Client: The target is the Helicase Helix-turn-helix domain-containing protein from Pseudobacteroides cellulosolvens, and the binder is an antibody Fv with a heavy chain (HC) and a light chain (LC), each numbered sequentially.

Target: MKTSTIEDHLSTFVASGELKISELIEQPRLDLIVSAFKKHGTAFIQPVKEELRDDVTYGELKLVKAYLMSGRY

Starting design: VH: EVQLVESGGGLVQPGRSLRLSCAASGFTFSKEYMHWVRQVPGKGLEWVSGIASSGSYTGYVKSVKGRFTISRDNAKNSLYLQMNSLRAEDTALYYCVKLMDFVRPEDYPDSWGQGTLVTVSS VL: DIQMTQSPSTLSASVGDRVTITCRASQSIGRALAWYQQKPGKAPKFLIYKASIRARGTPSRFSGSGDGTEFSLTISSLQPDDFATYYCLEQFKPPFTFGQGTKVEIK

Every structure and every binding effect discussed here is a computer prediction; nothing has been measured in a laboratory. The first edit is HC Arg104 to Lys, in CDR-H3. What does it do?

Consultant: It is predicted to be beneficial, so Lys104 joins the current lead. Arg104 hydrogen-bonds through its side chain to the backbone of the target's Lys38 and packs against Lys38 and Gly41. Lys104 keeps only the Gly41 packing. The positive charge is retained, but the contacts don't explain the gain: there are fewer of them.

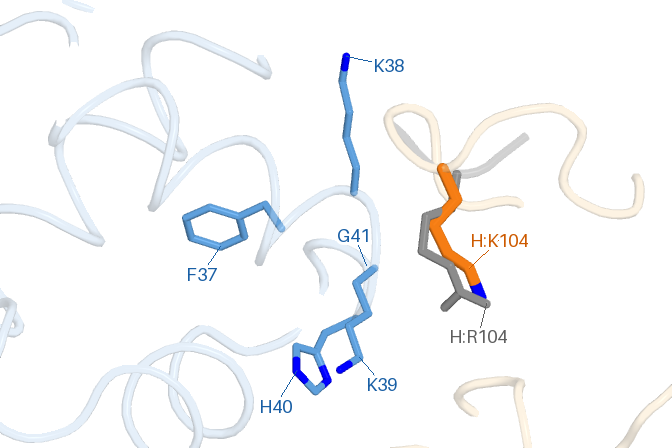
HC Arg104 to Lys near the target's Lys38 and Gly41, with the old side chain in gray, the new one in orange and the target's residues in blue. In every panel, a dashed line is a polar contact in that particular model; some don't hold up in repeat predictions, and the text doesn't count them.

Client: The next variant has three edits: HC Ile51 to Pro and HC Thr58 to Ser in CDR-H2, and LC Lys50 to Trp in CDR-L2. How does it compare?

Consultant: Predicted binding is sharply reduced, and the current lead stays. The model no longer places this variant on the target with any confidence. Beforehand, Ile51 only grazes the target's Phe44, while Thr58 and LC Lys50 have no steady contact. Those sparse contacts don't explain so large a drop, and the three edits can't be separated.

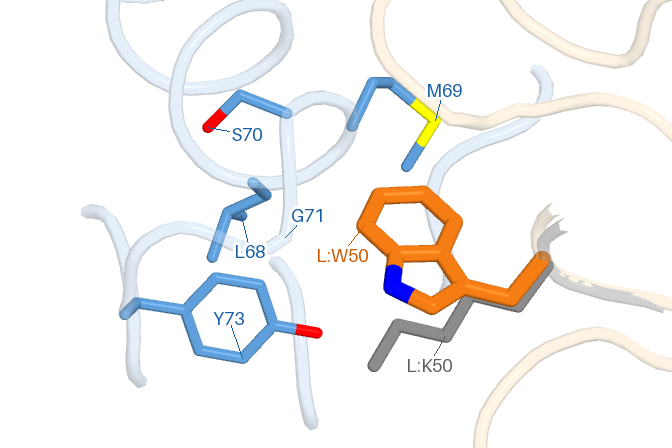
LC Lys50 to Trp, with the variant laid onto the earlier design's pose, near the target's Met69, Ser70 and Tyr73.

Client: Now HC Tyr57 to Ile in CDR-H2, together with LC Ser28 to Asp and LC Ala32 to Leu in CDR-L1?

Consultant: This variant is expected to be a much weaker binder, again without a reliable predicted pose. In the current lead, Tyr57 packs against the target's Gln46 and Pro47, Ala32 packs against Met69, and Ser28 lightly touches Thr12, Ala15 and Ser16. Losing the aromatic ring of Tyr57 may contribute, but the added charge at 28 and bulk at 32 arrive with it, so blame stays shared.

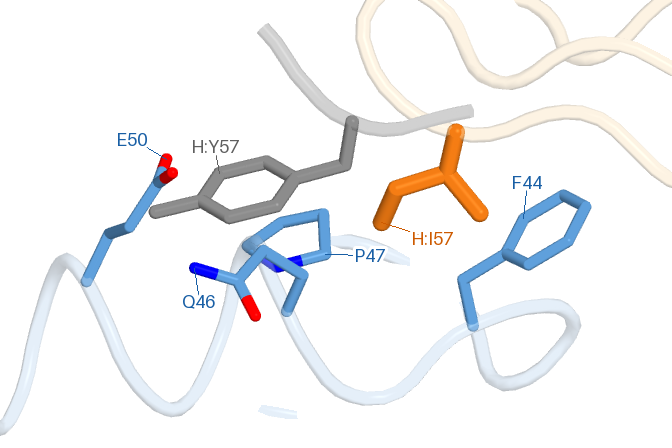
HC Tyr57 to Ile near the target's Gln46 and Pro47.

Client: What about HC Tyr33 to Asn in CDR-H1 with HC Ala52 to Ser in CDR-H2?

Consultant: The modelled interaction gets stronger, and both edits are carried forward. Tyr33 hydrogen-bonds through its side chain to the backbone of the target's His40 and packs against His40, Ala43 and Phe44. Asn33 keeps the hydrogen bond and the Phe44 packing. Position 52 grazes Phe44 and Pro47 before and after. Asn may suit the site because it is smaller yet still polar, but the pair isn't separated, and other packing is lost: Lys104 on Gly41 and LC Pro94 on Ala43.

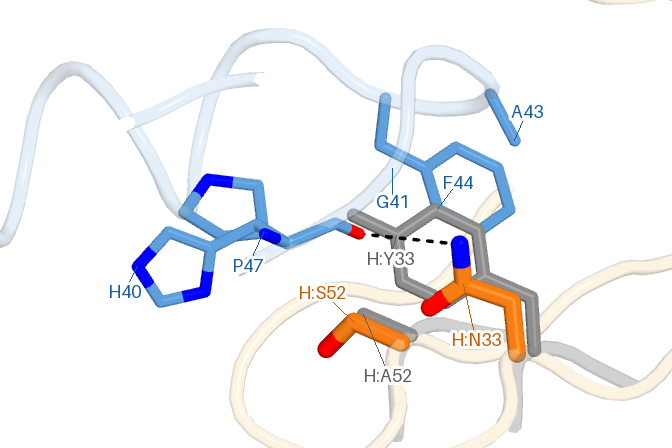
HC Tyr33 to Asn and HC Ala52 to Ser near the target's His40, Ala43 and Phe44.

Client: Next come two changes to alanine, HC Ser56 in CDR-H2 and HC Lys104 in CDR-H3. Which way does this variant go?

Consultant: Predicted binding is reduced, so Ser56 and Lys104 stay. Ser56 hydrogen-bonds to the target's Glu50, and Lys104 lies loosely beside Lys38, Lys39 and Gly41; neither alanine has a steady contact. Tyr57 picks up a hydrogen bond to Glu50 but stops packing against Phe44, and LC Pro94 shifts its packing from Phe44 to Ala43. A likely factor is the loss of polar groups, though the two edits share the result.

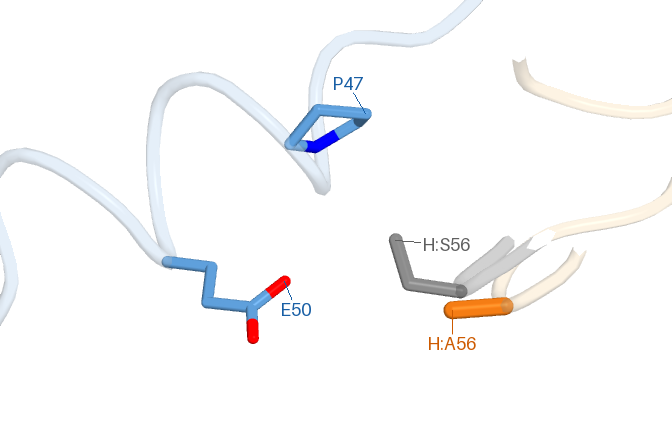
HC Ser56 to Ala near the target's Pro47 and Glu50.

Client: The light chain now takes three edits: Ile53 to Asn in CDR-L2, and Gln91 to Lys and Pro94 to Thr in CDR-L3. Better or worse?

Consultant: This one is predicted to be beneficial, and all three edits enter the current lead. Residue 53 has no steady contact either way, and residue 91 only brushes the target's Met69. Pro94 packs against Phe44, whereas Thr94 touches Ala43 and Phe44 lightly. Elsewhere, HC Lys104 packs on Gly41 and HC Pro105 on Lys38. LC Arg31 also no longer sits close to the like-charged Arg72 of the target; that eased repulsion may help, but no single edit earns the credit.

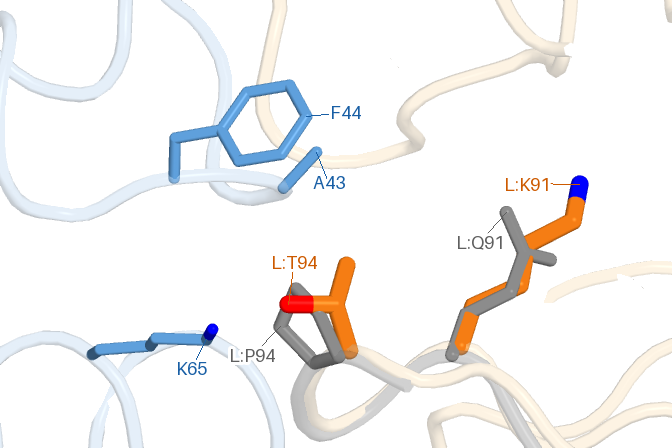
LC Pro94 to Thr and LC Gln91 to Lys near the target's Ala43, Phe44 and Lys65.

Client: Consider HC Asn33 to Gln, alongside HC Lys104 back to Arg.

Consultant: That variant is expected to be a far weaker binder, and the current lead holds. Gln33 keeps the hydrogen bond to the backbone of the target's His40 but gives up the packing against Phe44. Arg104 is only loosely near Lys38, Lys39, His40 and Gly41, where Lys104 packs on Gly41. Tyr57 gains a hydrogen bond to Glu50. The lost packing may contribute, though the contacts don't divide the damage between the edits.

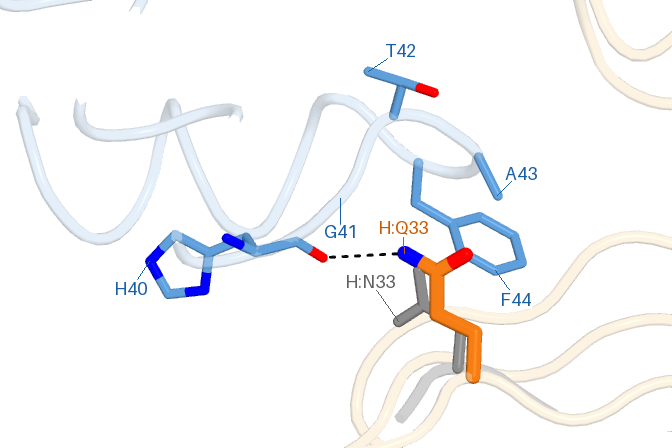
HC Asn33 to Gln near the target's His40, Ala43 and Phe44.

Client: A single edit follows: HC Val103 to Ala, in CDR-H3. Its effect?

Consultant: It is predicted to be deleterious, so Val103 stays. Val103 packs against the target's Lys38, Thr42 and Leu68; Ala103 reaches only Lys38. The neighbouring Phe102 gains packing on Leu68, while Pro105 loses its packing on Lys38. With nothing else edited, the simplest inference is that the smaller side chain leaves too little hydrophobic surface here.

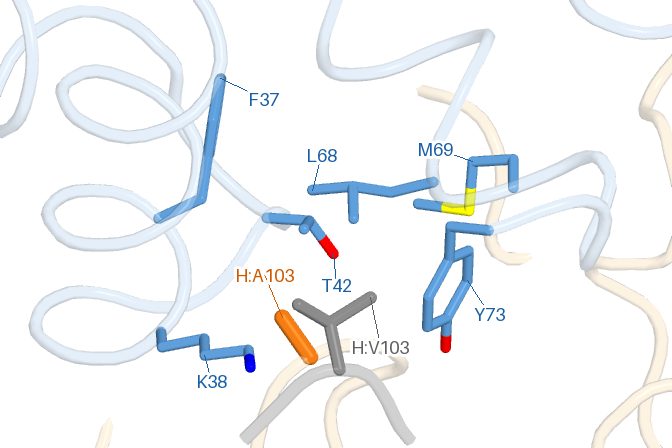
HC Val103 to Ala near the target's Lys38, Thr42 and Leu68.

Client: Three CDR-H2 edits come together: HC Gly50 to Ser, HC Ser52 to Asn and HC Ser56 to Asn. Do they change the prediction?

Consultant: Yes, the modelled interaction gets weaker. Packing actually grows: Ser50 now packs against the target's Phe44, and Asn52 against Phe44 and Pro47. Phe102 also gains Leu68, and Val103 gains Phe37. But Asn56 merely grazes Glu50, where Ser56 hydrogen-bonds to it, and Asn33 loses its bond to the His40 backbone. Those polar losses may outweigh the extra packing; the edits remain unseparated, and the current lead is unchanged.

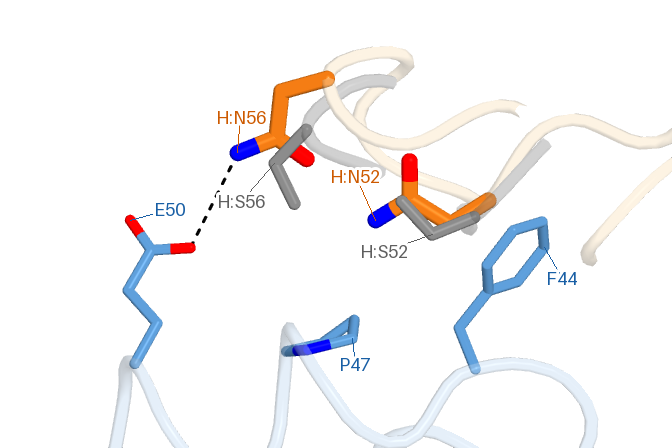
HC Ser52 to Asn and HC Ser56 to Asn near the target's Phe44, Pro47 and Glu50.

Client: How about HC Asp101 to Leu in CDR-H3 with LC Arg31 to Ser in CDR-L1?

Consultant: Predicted binding falls heavily, and the variant has no dependable pose. Asp101 packs against the target's Gly41 and Thr42 and hydrogen-bonds to both the side chain and the backbone of Thr42. LC Arg31 shares a backbone-to-backbone hydrogen bond with Met69 and packs on Ser70. Leucine's side chain cannot hydrogen-bond, which plausibly matters at 101, but the Arg31 edit may share the blame. Neither is kept.

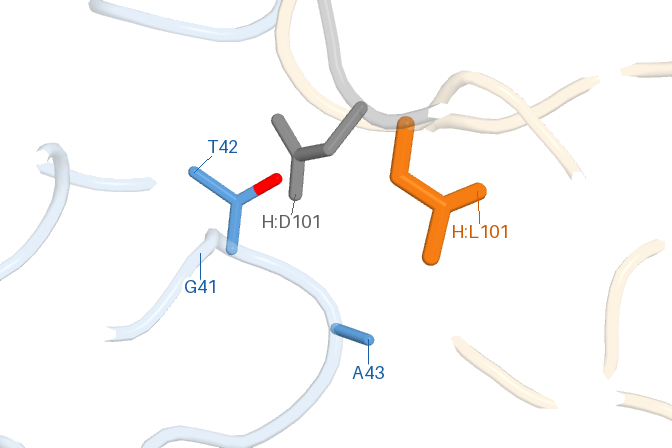
HC Asp101 to Leu near the target's Gly41 and Thr42.

Client: And HC Pro105 to Asn, on its own in CDR-H3?

Consultant: This edit is predicted to be strongly deleterious; the confident pose disappears. In the current lead, Pro105 packs against the target's Lys38. Asparagine is more polar and may pack less well there, yet one modest contact hardly explains so large a fall. Pro105 remains.

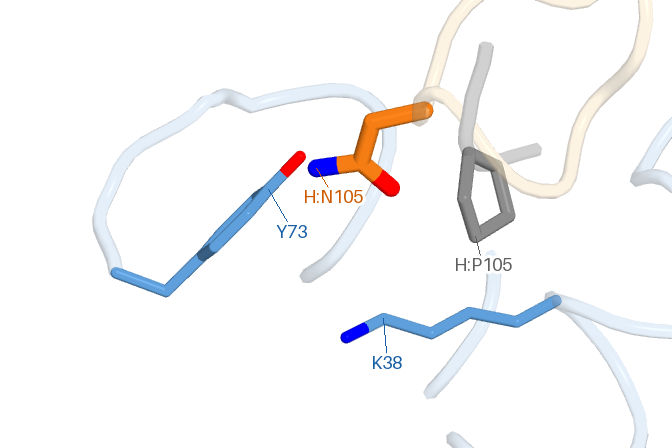
HC Pro105 to Asn, with the variant laid onto the earlier design's pose, near the target's Lys38 and Tyr73.

Client: Now HC Lys104 to Glu in CDR-H3, plus LC Ala32 to Pro in CDR-L1.

Consultant: The variant is expected to be a much weaker binder than the current lead, which stands. Glu104 has no steady contact, while Pro32 still packs on the target's Met69. Asp101 gains a hydrogen bond to the Ala43 backbone and Phe102 packs on Leu68. Against that, Asn33 loses its bond to the His40 backbone, Val103 its packing on Leu68 and Pro105 its packing on Lys38. Simple charge matching doesn't explain this: an acid near Lys38 and Lys39 might look favorable. The edits can't be told apart.

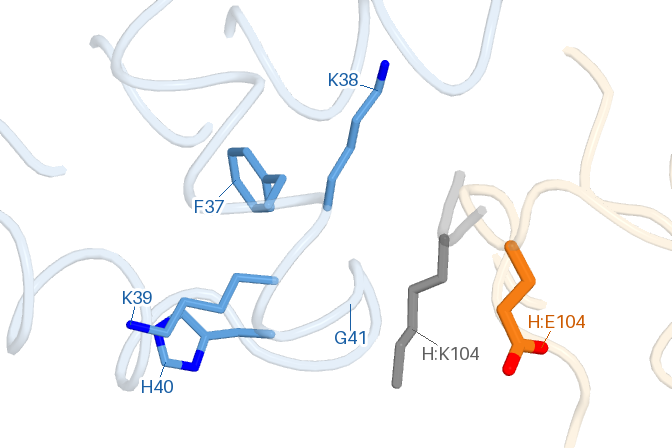
HC Lys104 to Glu near the target's Lys38, Lys39 and Gly41.

Client: What follows from HC Glu32 to Gln in CDR-H1, LC Gly30 to Ile in CDR-L1 and LC Phe92 to Asp in CDR-L3?

Consultant: A large predicted loss, with no trustworthy placement on the target. Glu32 has no steady contact, and Gly30 only skims Ala15, Met69 and Ser70. Phe92 does more: its ring packs against the target's Ala15, Ala66 and Met69, and its backbone hydrogen-bonds to Lys65. Putting a charged acid in that largely hydrophobic spot is a plausible cause, though the variant doesn't isolate it. The current lead keeps all three original residues.

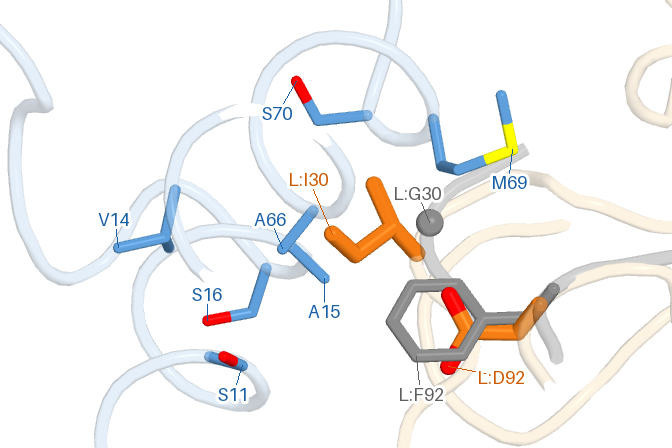
LC Phe92 to Asp and LC Gly30 to Ile, with the variant laid onto the earlier design's pose, near the target's Ala15, Ala66 and Met69.

Client: Then LC Phe96 to Leu, alone in CDR-L3?

Consultant: Predicted binding is reduced. Phe96 packs against the target's Ala43, and Leu96 makes no steady contact. HC Phe102 gains packing on Leu68, but HC Pro105 loses Lys38. Leucine is still hydrophobic, so the loss probably reflects the missing aromatic ring. Phe96 stays.

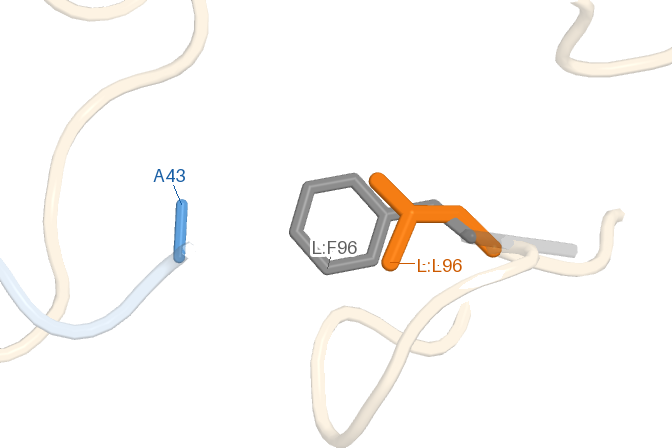
LC Phe96 to Leu near the target's Ala43.

Client: Next, HC Asn33 to Asp in CDR-H1 with HC Asp107 to Ser in CDR-H3?

Consultant: The modelled interaction gets weaker, so neither edit is adopted. Asp33 still packs on the target's Phe44 but loses the hydrogen bond to the His40 backbone. Residue 107 has no steady contact before or after, and Asp101 stops packing on Thr42. Losing the bond at 33 may be part of the reason, though the second edit leaves some doubt.

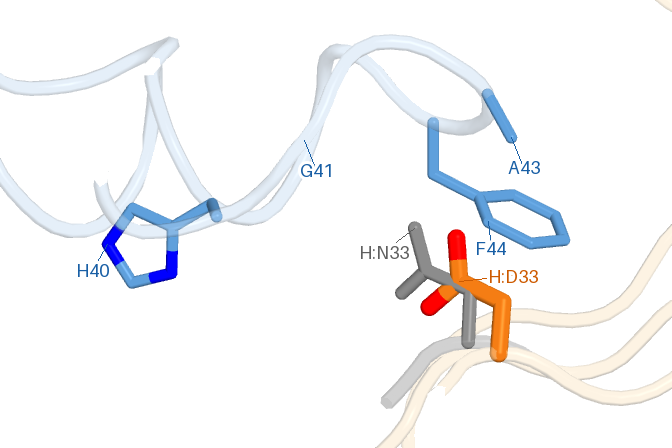
HC Asn33 to Asp near the target's His40 and Phe44.

Client: And HC Asn33 to Gln again, this time with LC Gly30 to Leu in CDR-L1?

Consultant: This variant is predicted to be strongly deleterious, and the whole pose shifts. Gln33 still packs on the target's Phe44 but hydrogen-bonds to the Ala43 backbone instead of His40's. Leu30 packs on Leu68 and Tyr73, and LC Phe92 gains a backbone-to-backbone hydrogen bond with Thr42. In exchange, Ser52 loses Phe44, and Asp101 loses Gly41 and its bond to the Thr42 backbone. The bulkier side chains may drive the shift, but their effects aren't separated.

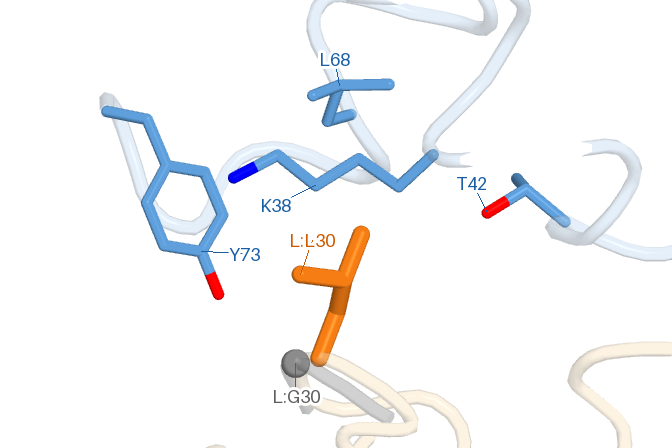
LC Gly30 to Leu, with the old binder laid onto the new pose, near the target's Leu68 and Tyr73.

Client: Where does that leave the overall best?

Consultant: It is the lead formed by the light-chain trio, carrying HC Arg104 to Lys, Tyr33 to Asn and Ala52 to Ser, plus LC Ile53 to Asn, Gln91 to Lys and Pro94 to Thr. It is predicted to bind far better than the starting design.

Final design: VH: EVQLVESGGGLVQPGRSLRLSCAASGFTFSKENMHWVRQVPGKGLEWVSGISSSGSYTGYVKSVKGRFTISRDNAKNSLYLQMNSLRAEDTALYYCVKLMDFVKPEDYPDSWGQGTLVTVSS VL: DIQMTQSPSTLSASVGDRVTITCRASQSIGRALAWYQQKPGKAPKFLIYKASNRARGTPSRFSGSGDGTEFSLTISSLQPDDFATYYCLEKFKTPFTFGQGTKVEIK

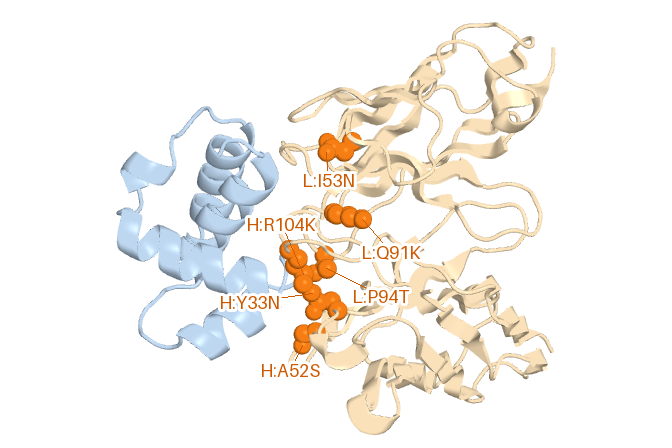
The whole final complex, with the target in pale blue, the binder in pale orange and the side chains that differ from the start as orange spheres.

Client: So what does this target want from a binder?

Consultant: The clearest lessons come from single edits. The predictions favor Val over Ala at HC 103, against Lys38, Thr42 and Leu68; Pro over Asn at HC 105, beside Lys38; and aromatic Phe over Leu at LC 96, against Ala43. At HC 104, Lys beats Arg when tested alone; Ala, Glu and a return to Arg also do worse, but always with other edits.

The rest is more tentative. At HC 33, a small, neutral polar Asn looks best, binding the His40 backbone and packing on Phe44; Gln and Asp fare worse, in mixed variants. Ser at HC 56, bonded to Glu50, does better than Ala or Asn, also in company. Keeping Asp at HC 101 for Thr42, Tyr at HC 57 for the Phe44 and Gln46 surface, and Phe at LC 92 for the Ala15, Ala66 and Met69 patch seems prudent, though none is tested alone. The predictions advise against trimming the hydrophobic contacts, placing an acid at LC 92, or trading the polar group at HC 101 for a greasy one. They also caution against judging by contact counts: the first edit loses contacts, yet is predicted to help.